# Shaping a nanobody interface on a TlpA family reductase

This site on a Streptomyces TlpA family protein disulfide reductase posed a mixed chemical problem: hydrophobic side chains and exposed strand backbone lay beside a cluster of charges. A nanobody had to cover the first, hydrogen-bond to the second and accommodate both signs of the third. All structures and binding outcomes here were predicted by computer, not measured.

Target: MRGKVVVVNAWASWCGPCRAEAPGLSLVHKELRGKGLRVVGVNADVSGGKARAFEKDAELLYPSLHDPQGRQLLRIPKGVVNTVGYPFTIIVDPEGRIAAARLGAIDETELKRLVVPLLPA

Starting nanobody: QVQLVETGGGLVQPGGSLRLSCAASGFNFGNYFLGWARQVPGKGLEWVSYIWLDLFPHYQDSVKGRFTISRDNAKSTVYLQMNSLKPEDTAVYYCATSREMIGDTLSRPSWGQGTQVTVSS

The predicted pose of the binder on its target:
């Protein structure tokens, strides 16, 4: 994904605010993918079955990777896995650096505020 | 309603130590970055440190190795342990919280009232 702005969205199938924010993430993904934006979900469920059901029910327009409790991809230490609040969103710039992060749900307007300044012209 | 109350400031000799505490209420502690900024006499406000869920502690260069940020989720409290204090550390220290970081700073933070730290012979 080099040269792209990547929106990394951490979520769980049991998370109400994750369901509420999902339509806005799908809309931004659809709207801006032609301008160099990619949305990638990271699902923190312990097992993947409920995550796939969530993706289908919410009609997500972007792919998710399965990362139980955020341990592998998100690198959340075992000692804090039960205190991590979902959702959260990390914005990665075209150089691969973390440019911003938002804790809690994010709507379409707020997500655009963070990502549009980072997009290639 | 976000409320942040700092304690632990005071007068200390160079080389001494202080531990600042910031008690937080009115929000979900796990969904916020927490940190410390300081107002040095005759200078603007500068960020000292911030942390999210014991993850990714960040420190300004002048305090690395001397200051340690930590949090106690059960008490909704963030701490700044300040060791090897120098006269240039004299400032009003403010606790701050935000759902968002951009670059190396917390975006649109809520602030506490501040606590005075004076490092002097």
């Amino acid at each position: 994904m080099r040269g792209k702005v990547v929106v990394v969205n951490a979520w769980a199938s049991w998370c109400g605010p994750c369901r509420a924010e999902a339509p806005g993430l799908s809309l931004v993904h659809k709207e801006l993918r032609g301008k160099g934006l990619r949305v990638v979900g990271v699902n923190a469920d312990v097992s993947g079955g409920k995550a796939r059901a969530f993706e289908k029910d919410a009609e997500l327009l972007y792919p998710s990777l399965h990362d139980p409790q955020g341990r592998q991809l998100l690198r959340i230490p075992k000692g804090v896995v039960n205190t991590v609040g979902y959702p959260f969103t990390i914005i990665v710039d075209p150089e691969g650096r973390i440019a911003a992060a938002r804790l809690g749900a994010i709507d379409e307007t707020e997500l655009k505020r963070l990502v549009v300044p980072l997009l290639p012209a | 309603q976000v409320q942040l109350v700092e304690t632990g400031g005071g007068l200390v000799q160079p080389g001494g130590s202080l531990r600042l505490s910031c008690a937080a209420s009115g929000f979900n502690f796990g969904n916020y970055f927490l940190g410390w900024a300081r107002q040095v006499p005759g200078k603007g406000l500068e960020w000292v440190s911030y942390i999210w869920l014991d993850l990714f502690p960040h420190y300004q260069d002048s305090v690395k190795g001397r200051f340690t940020i930590s949090r106690d989720n059960a008490k909704s409290t963030v701490y700044l342990q300040m060791n090897s204090l120098k006269p240039e550390d004299t400032a009003v220290y403010y606790c701050a919280t935000s759902r968002e970081m951009i670059g190396d700073t917390l975006s649109r933070p809520s602030w506490g009232q501040g606590t005075q730290v004076t490092v002097s012979s």

Numbering is sequential along each chain, not an antibody scheme. Swapped residues are the binder's, and the residues they touch are the target's. Each design was built on, and compared with, the best design so far.

## The strand and its hydrophobic flank

The first design combined F33W, W52I, I102V and R108Y. F33 (CDR1) had rested on A101 and L103, and W52 (CDR2) on F88 and L103. In CDR3, I102 had touched L114 and R108 had paired with E110. The design came out far behind in the prediction. It had no reliable pose, so no single swap could be blamed.

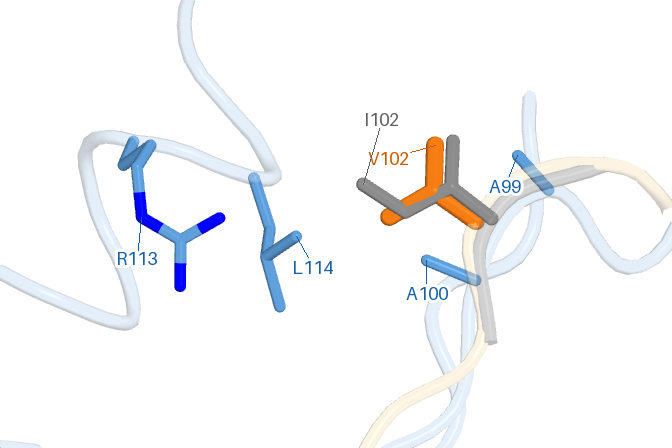
I102V near target A99, A100, R113 and L114, with the old side chain gray, the new one orange and target residues blue. Only one of the repeated predictions is pictured each time, with dashes for its possible hydrogen bonds; the discussion ignores those that don't recur across predictions.

Next came N31I, F33L, L55F and R108K. N31 had grazed G85 and L103, L55 had lain against P77 and V80, and F33 and R108 sat as before. The prediction put this design behind. F55 added I76, but L33 lost A101 and K108 made no lasting contact. Thinner coverage of the strand may have contributed.

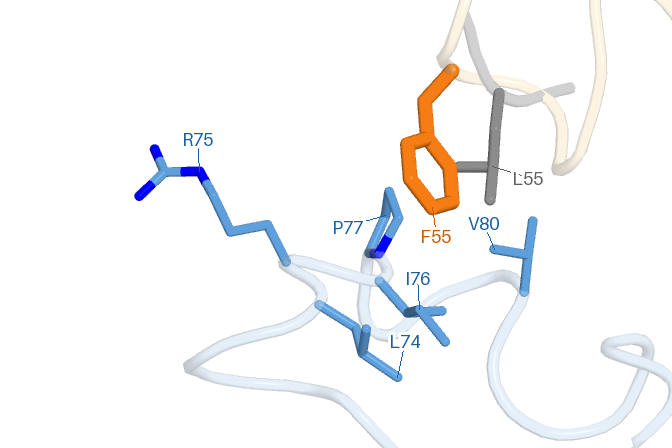
L55F beside target I76, P77 and V80.

D54E, R99K, M101V and G103R followed. D54 had no lasting contact, while R99, M101 and G103 bonded backbone to backbone with L103, A101 and A99. R99 also made further bonds to target backbone and sat near the like-charged R102. This design came out ahead in the prediction, and all four swaps were carried forward. The strand pairing survived, while K99 lost both the extra bonds and the close approach to R102. Reduced repulsion was a possible but unisolated cause.

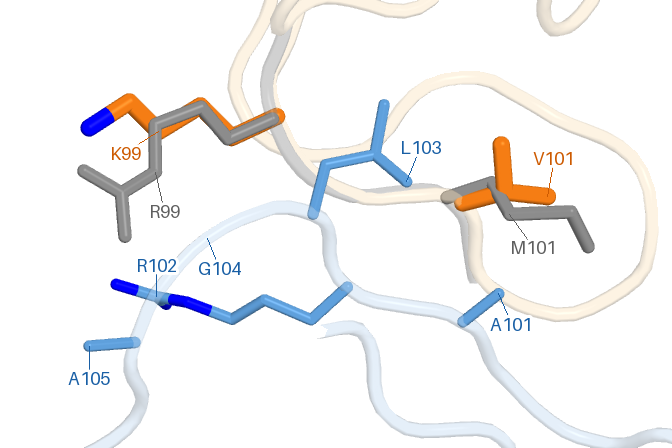
R99K and M101V along target A101, R102 and L103.

## CDR1 and CDR2

Another design made Y32K, F33P, L55F and F56Q. Y32 had brushed L103, F33 had covered A101 and L103, L55 was by now free, and F56 had touched L74. It fell far behind in the prediction. The binder shifted, with F55 on I90 and I98, K32 and P33 on L103, and Q56 out of contact. Removing aromatic rings may have unseated the earlier arrangement.

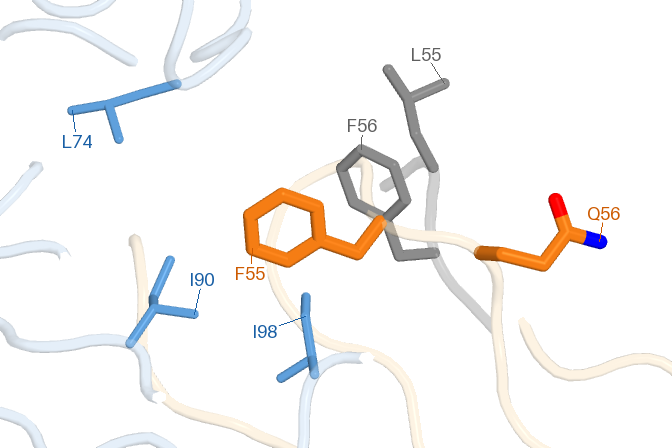
L55F and F56Q with target L74, I90 and I98, the old binder overlaid on the new pose.

P57I altered a CDR2 residue with no steady hold on the target. The prediction placed it ahead, making it the best design so far. I57 made no contact either, but binder F56 gained packing on target I90, and binder V101 on target A101. Replacing the rigid proline probably let the loop settle differently.

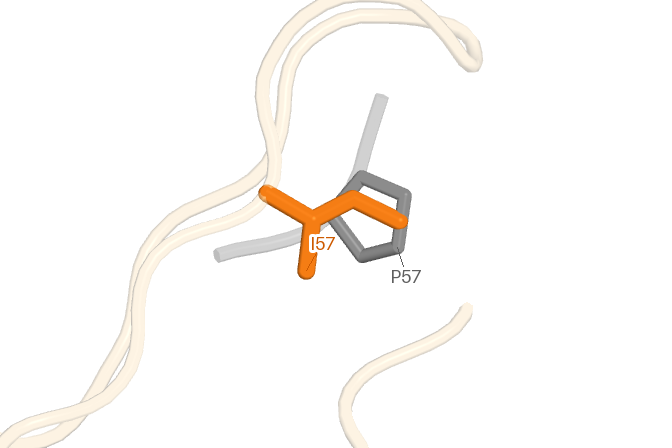
P57I, with no target residue near enough to draw.

## CDR3 and the charged patch

F33N, K99D, E100D and S107D came together. F33 had covered A101 and L103, K99 had bonded to L103's backbone, and S107 had skimmed R113. E100 had formed salt bridges with R102 and R113 and leaned on L114. The result was far behind in the prediction, without a dependable pose. Aspartate may have been too short to replace E100, though losing the ring at 33 could also have mattered.

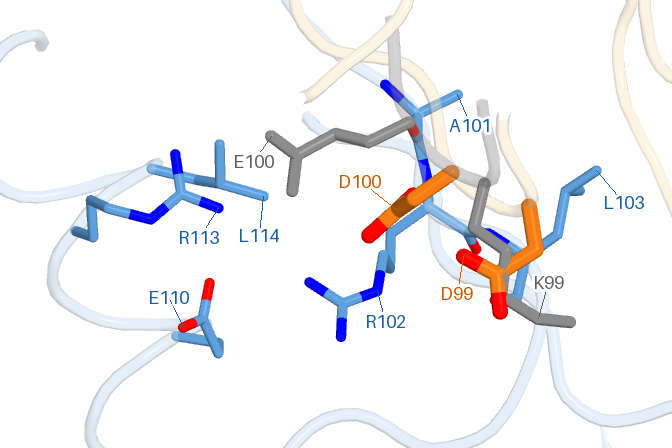
E100D and K99D near target R102, L103 and R113, the variant overlaid on the earlier pose.

The next design carried F56Y, E100T, V101K and S107G. F56 had nestled against I90, I98 and A101, E100 had bridged the arginines, V101 had paired with A101, and S107 had grazed R113. It too finished far behind in the prediction, and no convincing pose emerged. Trading an acid for a neutral residue and adding a lysine plausibly suited this arginine-bearing surface poorly.

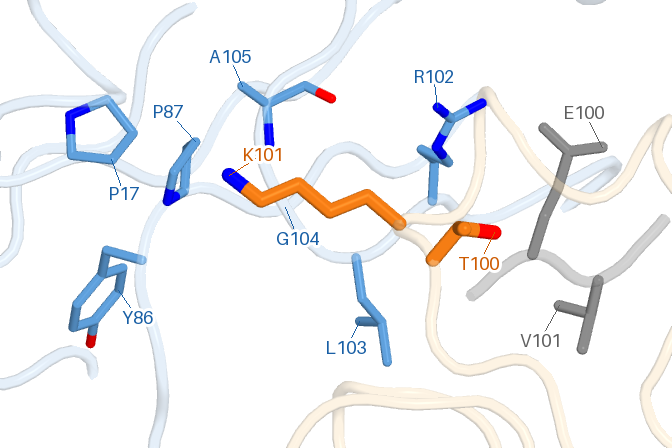
E100T and V101K near target Y86, R102 and L103, the variant overlaid on the earlier pose.

## The hydrophobic surface and its rim

Y32L, L53S, L55S and F56Y changed residues that had touched, respectively, L103 (lightly), V84, I76, and the I90/I98/A101 patch. In the prediction, this design came out behind. S53 lost contact, S55 only skimmed R75 and P77, and Y56 loosened on its patch. The serines probably gave up packing without gaining bonds, and tyrosine's hydroxyl may have fitted the nonpolar patch badly.

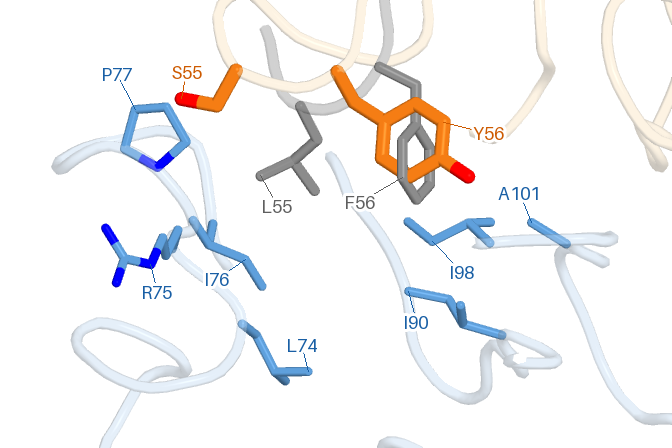
L55S and F56Y near target R75, P77, I90 and I98.

Y32F removed the hydroxyl from a ring that only brushed L103. The prediction came out about level, and the swap was not kept. F32 touched L103 just as lightly, suggesting that the hydroxyl contributed little.

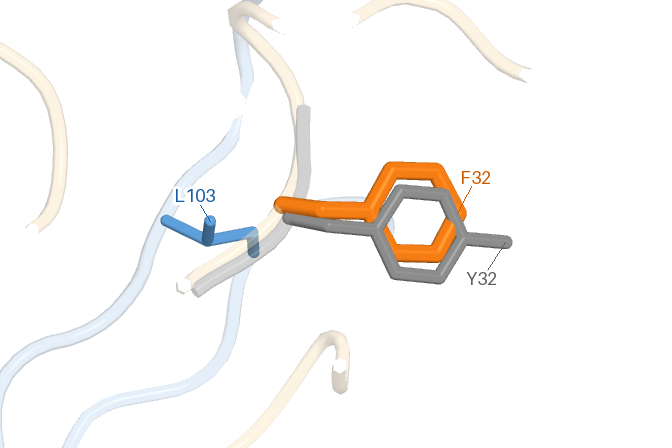
Y32F beside target L103.

V101I and S107T enlarged one residue paired with A101 and another that skimmed R113. Predicted binding was essentially unchanged, and neither was retained. I101 kept the backbone bond and reached A100, while T107 lost contact. Position 101 apparently had room for a slightly larger branched side chain.

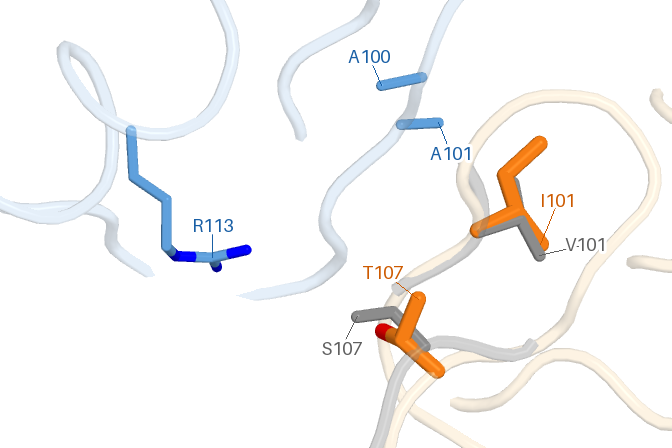
V101I and S107T with target A100, A101 and R113.

## Across CDR2 and CDR3

L55G, H58N, K99L and T105R were applied together. L55 had touched I76 and K99 had bonded to L103, whereas H58 and T105 had no steady partners. This design landed far behind in the prediction. L99 kept the backbone bond and N58 grazed N82, but G55 and R105 made no lasting contact. The pose moved, pulling binder F33 off target A101 and binder W52 off target F88, which likely weakened the hydrophobic core.

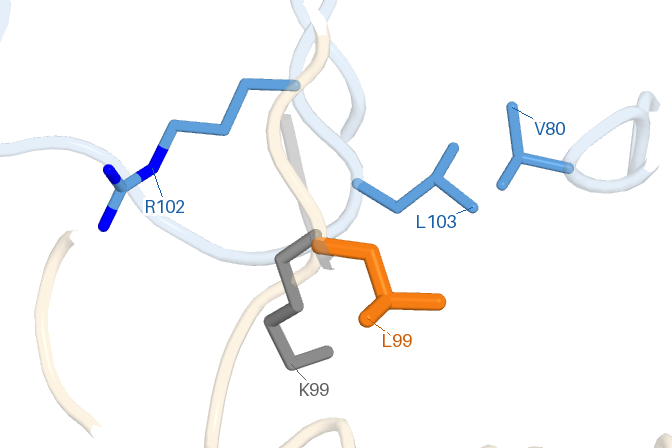
K99L near target V80, R102 and L103.

Then came E54T, E100N, R103N and R108K. E54 had brushed P77 and V80, and E100 had bridged R102 and R113. R103 now paired with D93 as well as A99's backbone, and R108 with E110. The prediction left the design far behind. T54 rested on P77, N100 hydrogen-bonded to R102 and N103 kept its backbone bond, but the salt bridges disappeared. Neutral amides seemed poor substitutes for charged partners.

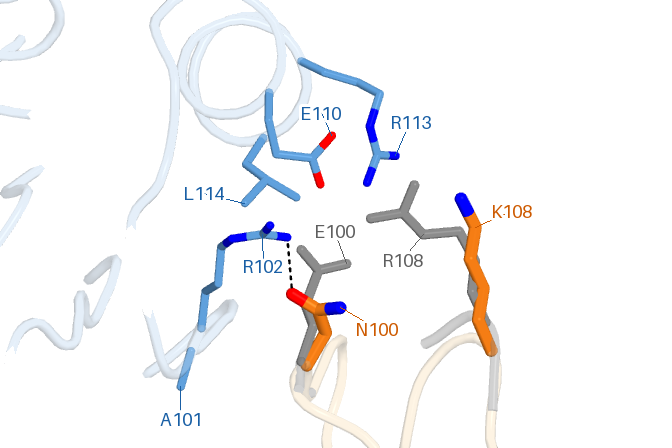
E100N and R108K facing target R102, E110 and R113.

Y32M, L53F, F56Y and E100K replaced residues touching, respectively, L103, V84, the I90/I98/A101 patch and the two arginines. Far behind was again the predicted outcome. F53 added I76 and P77, but Y56 held only I98. K100 paired with target E110, while binder R108 lost that partner. The new pairing probably could not make up for the lost arginine bridges.

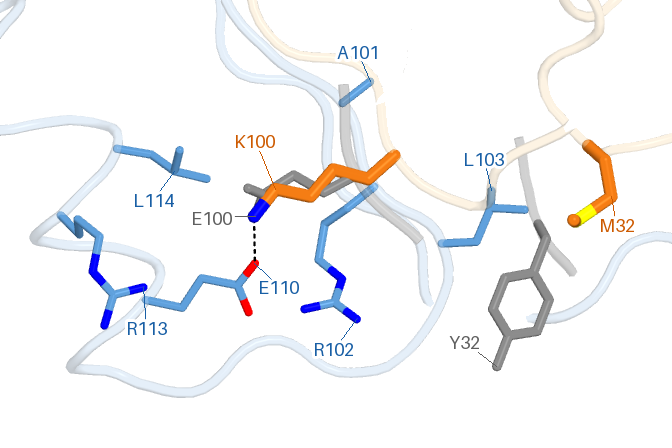
E100K and Y32M near target R102, L103, E110 and R113.

K99R and R108K exchanged basic residues, one bonded to L103's backbone and the other paired with E110 near R102 and R113. The prediction showed no real difference, so both were set aside. R99 kept the backbone bond without crowding R102, and K108 lost contact. Position 108 looked dispensable, perhaps because attraction and repulsion there had cancelled.

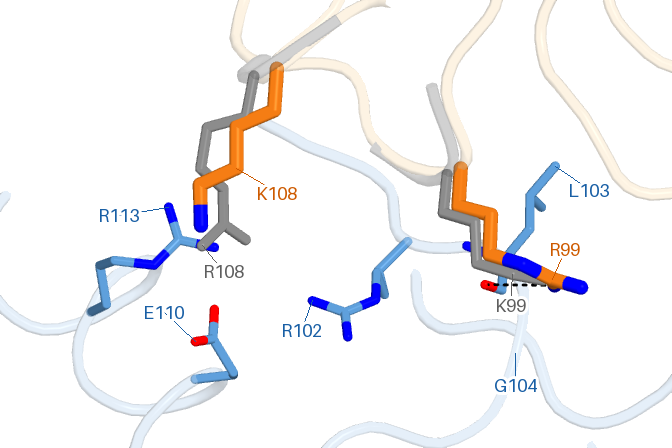
K99R and R108K near target R102, L103, E110 and R113.

## The R75–V84 loop region

L53T and L55N put polar side chains where leucines had touched V84 and I76. This design came out ahead in the prediction, and both swaps were kept. T53 rested on P77 and N55 hydrogen-bonded to R75's backbone, while binder W52 took over target V84. Unlike the earlier serines, this pair found new partners, which may explain the gain.

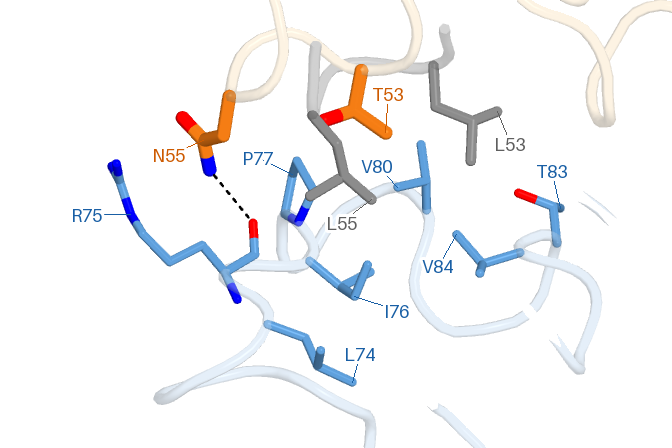
L53T and L55N beside target R75, I76, P77 and V84.

## What this target wants from a binder

That last design was the best overall, far ahead of the start in the prediction and with a confidently modelled interface. It carried L53T, D54E, L55N, P57I, R99K, M101V and G103R.

Final nanobody: QVQLVETGGGLVQPGGSLRLSCAASGFNFGNYFLGWARQVPGKGLEWVSYIWTENFIHYQDSVKGRFTISRDNAKSTVYLQMNSLKPEDTAVYYCATSKEVIRDTLSRPSWGQGTQVTVSS

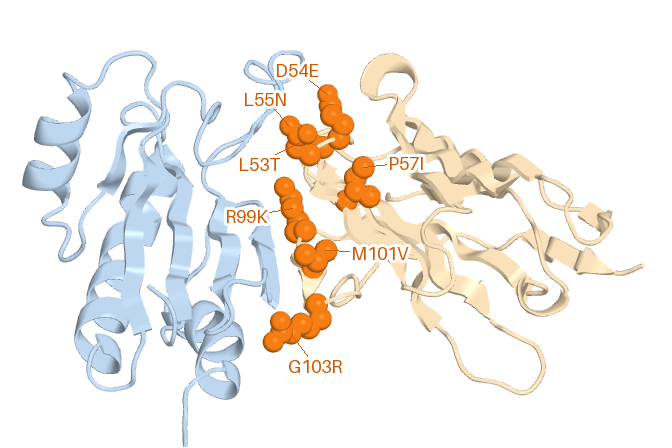
The final complex, with the target pale blue, the binder pale orange and changed side chains as orange spheres.

The predictions favored binder positions 99, 101 and 103 pairing backbone to backbone with target L103, A101 and A99. Lysine or arginine served at 99, and valine or isoleucine at 101. Binder E100 bridged target R102 and R113, binder R103 paired with target D93, and binder I102 covered target L114.

They also favored the binder's aromatic F33, W52 and F56 over the target's hydrophobic face, with isoleucine rather than proline at 57. At the rim, the binder's polar T53 and N55 did well together, while positions 32, 107 and 108 tolerated conservative swaps.

The predictions argued against shortening, neutralizing or reversing E100, and against replacing those aromatics, even with tyrosine at 56. Those swaps always came with others, so their individual costs remained inferences.